The target is a DUF4440 domain-containing protein from Staphylococcaceae, possibly a single domain of it: MIDYEWQHLKPSNRKNKDKVLDILHPNFKEFGKSGKVFYKSDIKNMALNCDDFTINNFEVYELAEHARLCTYELVNNTRGVISNRSSVWQFYDGDWALLFHQGTEKY

The starting binder is an antibody Fv: VH: QVQLVQSGGGVVQPGRSLKLSCLASGYDVDLLFLNWVKQRPGRGLEWIGRIVFRINSKHYNQDFKDRFTISRDKSKNTLYLQMNSLRPEDTAVYYCARLHSARLLDWGQGTLVTVSS VL: DIQMTQSPSTLSASVGDRVTITCKASENIDDYLSWYQQKPGKAPKLLIYGADNLETGVPSRFSGSGSGTDFTLTISSLQPDDFATYYCGQQYDLLVTFGQGTKVEVK

The site centers on target residues V75 to I82, two stretches of strand joined by a loop carrying N77, T78 and R79. Around them lie K33, N49, D51, D52, E73 and the tail E105, K106 and Y107. Antibody residues take the prefix H: (heavy) or L: (light) and are numbered sequentially along each chain, while target residues have no prefix. All structures and effects described here come from computer prediction, not from measurement.

The first variant, H:S101D in CDR-H3, is predicted to boost binding. Serine offers only a backbone hydrogen bond to R79. Aspartate keeps it, adds another to the G80 backbone, rests against V81 and forms a salt bridge with K33. Although H:V52 loses touch with V75, an acid seems well suited to this basic neighborhood, and the variant becomes the current lead.

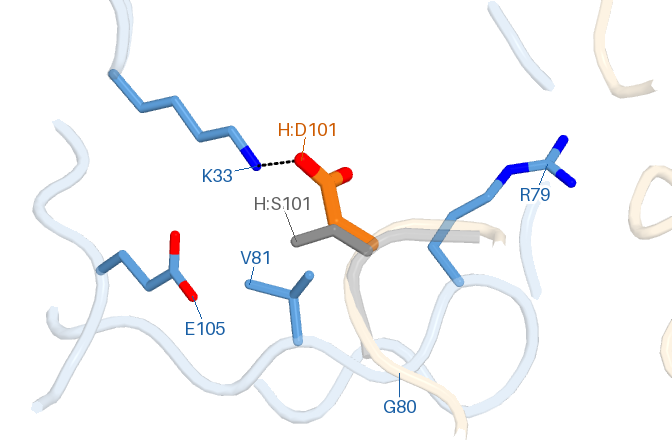
H:S101D beside K33, R79, G80, V81 and E105, with the old side chain gray, the new one orange and target residues blue. The close-ups each come from a single predicted structure, whose polar contacts are dashed; the discussion ignores those that don't recur across predictions.

With H:R50L and H:L99P together, predicted affinity decreases. The CDR-H2 arginine hydrogen-bonds to the N77 backbone, which a leucine side chain cannot do. In CDR-H3, H:L99 lies against R79 and G80, whereas proline only grazes G80. Either loss could be responsible, and both substitutions are dropped.

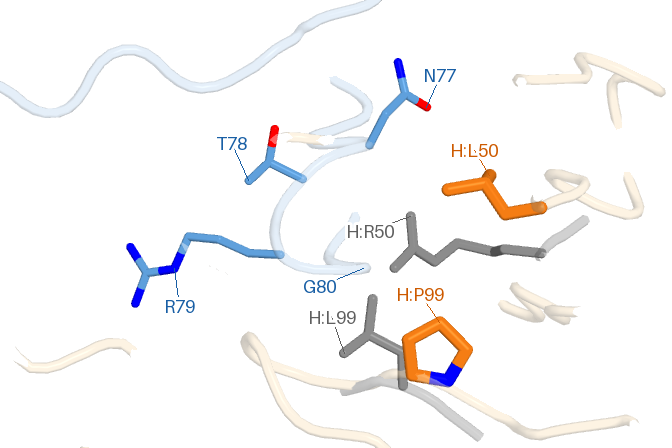
H:R50L and H:L99P near N77, T78, R79 and G80.

Pairing H:F33Y with L:Y92F leaves the modelled interface about as good as before. H:F33, in CDR-H1, covers V75, G80, V81 and I82. Tyrosine gives up V75 but hydrogen-bonds to the backbone of N76 and V81, perhaps an even trade. Either ring at L:92 merely brushes T78. The current lead stands.

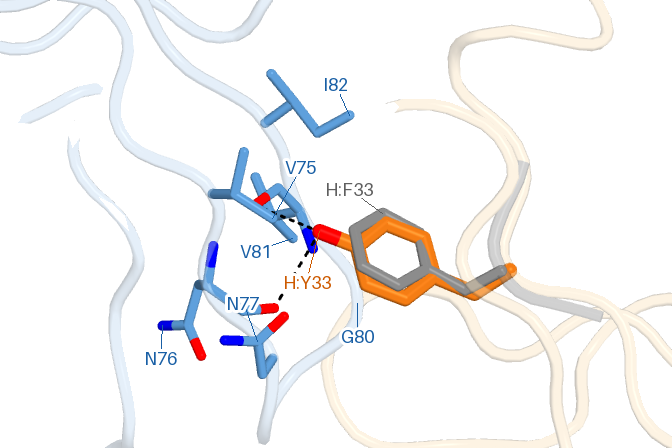
H:F33Y among V75, N76, N77, G80, V81 and I82.

The CDR-H2 pair H:R54Y and H:I55V underperforms in silico. Tyrosine stays against I82 and replaces the arginine's salt bridge to E73 with hydrogen bonds to E73 and N56. The shorter valine loses the isoleucine's contacts with T54 and V75. The two effects cannot be separated, and neither substitution is kept.

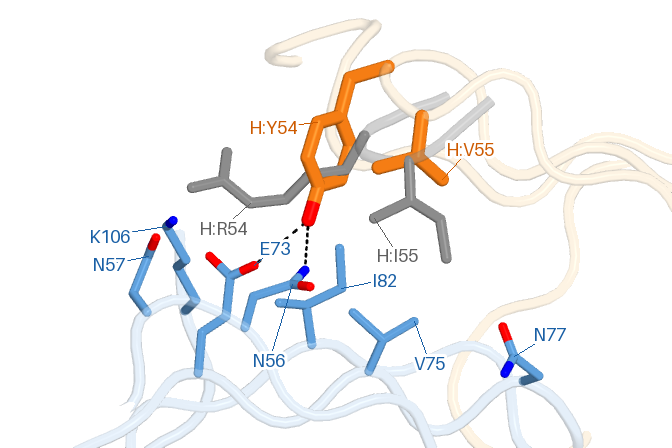
H:R54Y and H:I55V with N56, E73, V75, I82 and K106.

Combining H:L31Y with H:L99P makes the modelled interface deteriorate sharply. H:L31, in CDR-H1, nestles among I82, K106 and Y107, and the bulkier tyrosine retains only K106 and Y107. Proline again gives up R79, while H:F33 loses V81 and H:R54 loses I82. Thinner coverage of this hydrophobic strand may explain the drop.

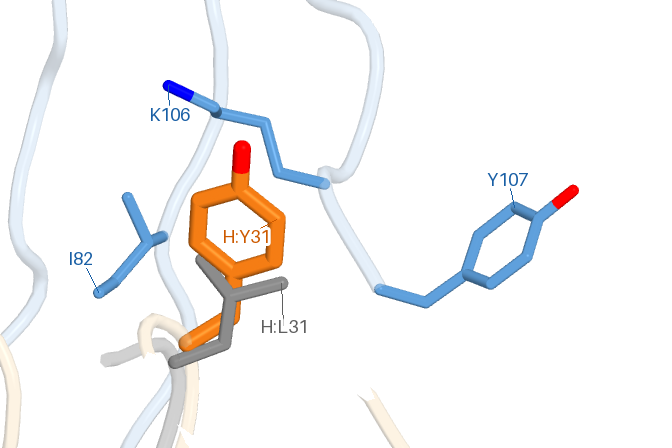
H:L31Y beside I82, K106 and Y107.

H:D30L makes no appreciable difference to predicted affinity. Aspartate and leucine alike only skim I82, so this CDR-H1 position probably lies too far out for added hydrophobicity to help. The aspartate stays.

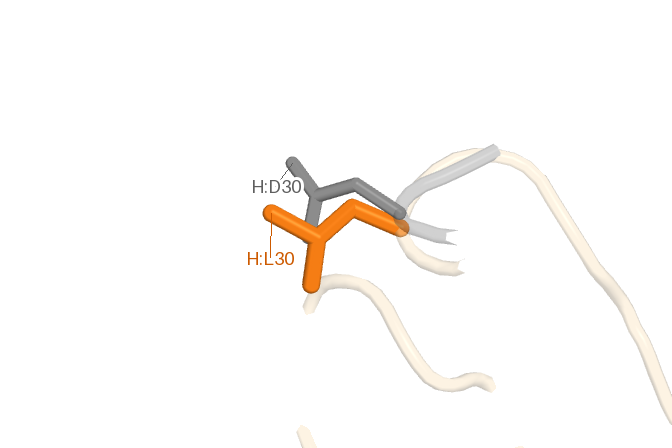
H:D30L, with no target residue near enough to be drawn.

H:Y27K with H:F33R is strongly disfavored by the calculation. The complex cannot be modelled reliably, so there are no new contacts to interpret. H:Y27 only fringes K106 and Y107 in the current lead, making the likelier cause the replacement of the central phenylalanine with a charge over nonpolar V75, V81 and I82.

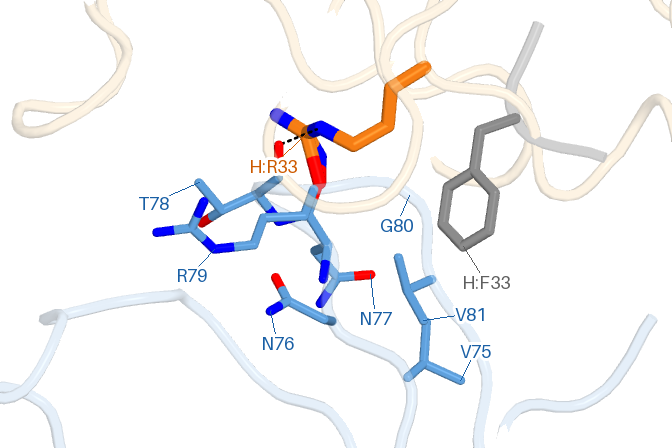
H:F33R with the target stretch from V75 to G80 and V81.

Together, H:L31Y and H:R54E are predicted to diminish binding. Tyrosine once more misses I82. Glutamate also leaves I82, and it puts a negative charge beside E73, turning a salt bridge into a probable repulsion. The pair is discarded.

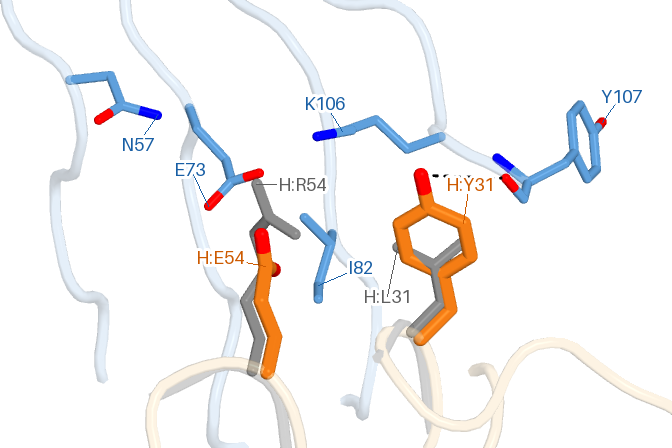
H:R54E and H:L31Y near N57, E73, I82, K106 and Y107.

Predicted affinity decreases steeply when H:L31R is joined by the reversion H:D101S. Arginine touches Y107 and hydrogen-bonds to its backbone, but abandons I82 and K106. Serine surrenders the aspartate's links to K33, G80 and V81, and H:H100 loses its hydrogen bond to E105. Undoing the earlier gain probably accounts for part of the decline.

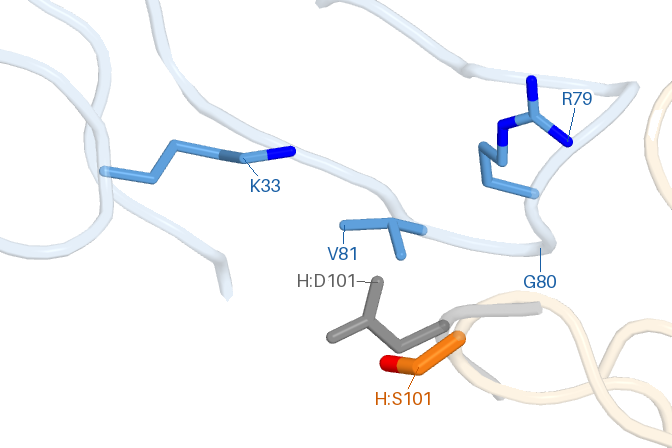
H:D101S beside K33, R79, G80 and V81.

The variant carrying H:F33Y and L:L94Y is disfavored by the calculation. This time H:Y33 hydrogen-bonds to N77 and loses V75 and V81. In CDR-L3, L:L94 sits against D52 and N77, while its replacement finds no lasting contact. Since H:F33Y was tolerated in another pairing, suspicion falls on the light-chain substitution, though it is not tested alone.

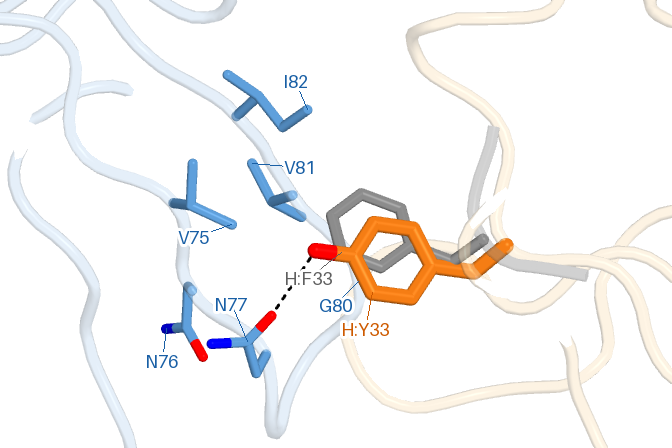
H:F33Y shown with V75, N76, N77, G80, V81 and I82.

H:R54I with L:Q91E outperforms the current lead in silico and takes its place. Isoleucine keeps the I82 contact and removes a positive charge near K106, at the price of the E73 salt bridge. Glutamate in CDR-L3, like the glutamine before it, hardly reaches T78. Elsewhere, H:D101 loses its bonds to K33 and G80, while L:Y32 shifts toward D51 and T78, as it also does in some rejected variants. These contacts do not clearly explain the gain, but they suggest that the E73 salt bridge is dispensable.

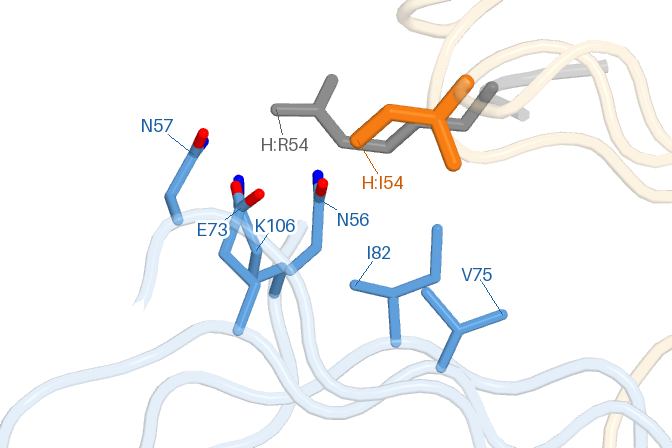
H:R54I with N56, N57, E73, V75, I82 and K106.

The modelled interface improves with H:I55S and H:H100Y. Serine gives up the contact with T54 and makes no stable new one. In CDR-H3, tyrosine preserves the histidine's hydrogen bond to E105 and also lays its larger ring against V81 and E105. That added packing is the more plausible source of the gain, and both substitutions pass into the current lead.

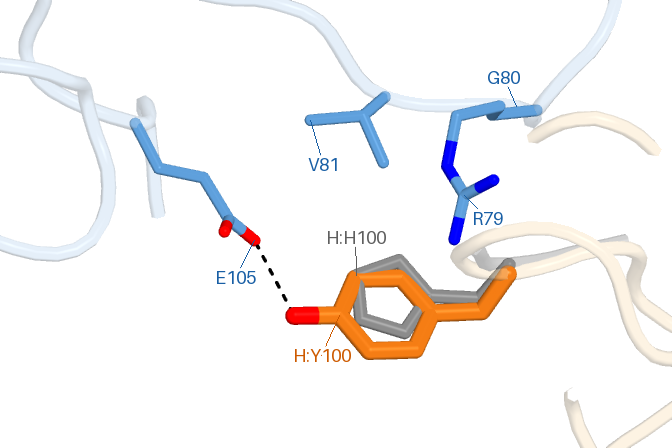
H:H100Y near R79, G80, V81 and E105.

On its own, H:L31R is predicted to diminish binding greatly. Arginine hydrogen-bonds to the Y107 backbone, but it leaves I82 and brings a positive charge close to K106. H:I54 also loses I82, H:Y100 loses V81, and a salt bridge that H:D101 now makes with R79 disappears. Arginine and tyrosine both miss I82 from this position, which suggests that leucine's compact, nonpolar shape matters. It is retained.

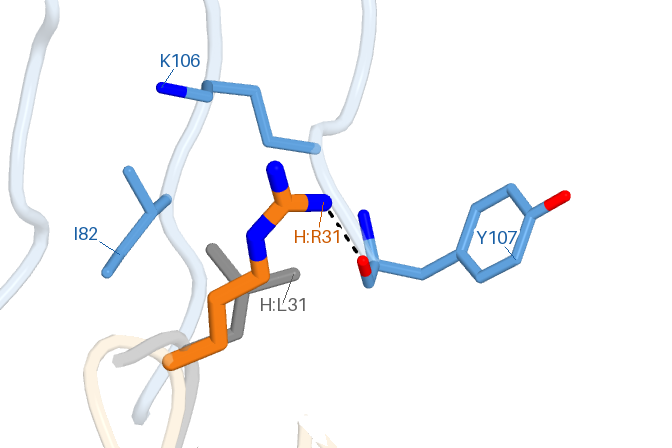
H:L31R beside I82, K106 and Y107.

The calculation is essentially indifferent to H:Y27I. The CDR-H1 tyrosine leans on Y107 and isoleucine makes no persistent contact, so this peripheral interaction seems to contribute little. The current lead is unchanged.

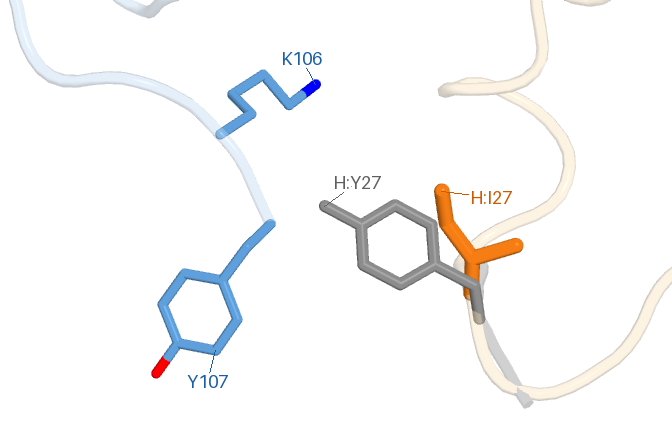
H:Y27I near K106 and Y107.

Predicted affinity decreases with L:Y32G. This CDR-L1 tyrosine fits against D51, T78 and R79 and hydrogen-bonds to D51 and R79. Glycine, having no side chain, loses all of that, and H:Y100 also slips off V81. The tyrosine appears to be a real support for the interface and stays.

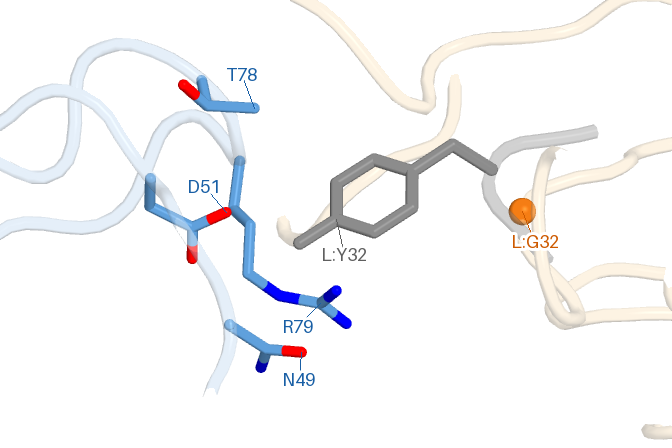
L:Y32G with N49, D51, T78 and R79.

The best design overall carries H:R54I, H:I55S, H:H100Y, H:S101D and L:Q91E. It far outperforms the starting antibody in silico, and its interface is predicted with confidence: VH: QVQLVQSGGGVVQPGRSLKLSCLASGYDVDLLFLNWVKQRPGRGLEWIGRIVFISNSKHYNQDFKDRFTISRDKSKNTLYLQMNSLRPEDTAVYYCARLYDARLLDWGQGTLVTVSS VL: DIQMTQSPSTLSASVGDRVTITCKASENIDDYLSWYQQKPGKAPKLLIYGADNLETGVPSRFSGSGSGTDFTLTISSLQPDDFATYYCGQEYDLLVTFGQGTKVEVK

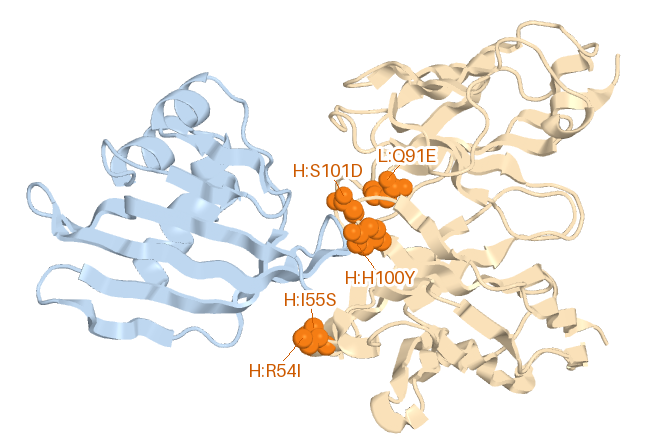
The whole final complex, with the target pale blue, the binder pale orange and side chains that differ from the start as orange spheres.

For this target, the predictions favor nonpolar cover over V75, G80, V81 and I82, supplied by leucine at H:31 and an aromatic ring at H:33, with isoleucine at H:54 alongside. Around the N77 to R79 loop, they favor aspartate at H:101, which ends up paired with R79, and tyrosine at L:32, while the backbones of H:101 and H:102 hydrogen-bond to the R79 backbone. Tyrosine at H:100, leucine at H:99 and L:94, and arginine at H:50 also look worth keeping, although the evidence for them, as for H:I54, comes from paired substitutions. H:27 and H:30 appear more forgiving.

The clearest things to avoid are arginine at H:31, next to K106, and removal of the L:Y32 side chain. Paired variants also argue against tyrosine at H:31 or L:94, a charge at H:33, an acid facing E73 and proline at H:99. Throughout, a new hydrogen bond is no guarantee of better predicted binding when it costs contact with the hydrophobic strands.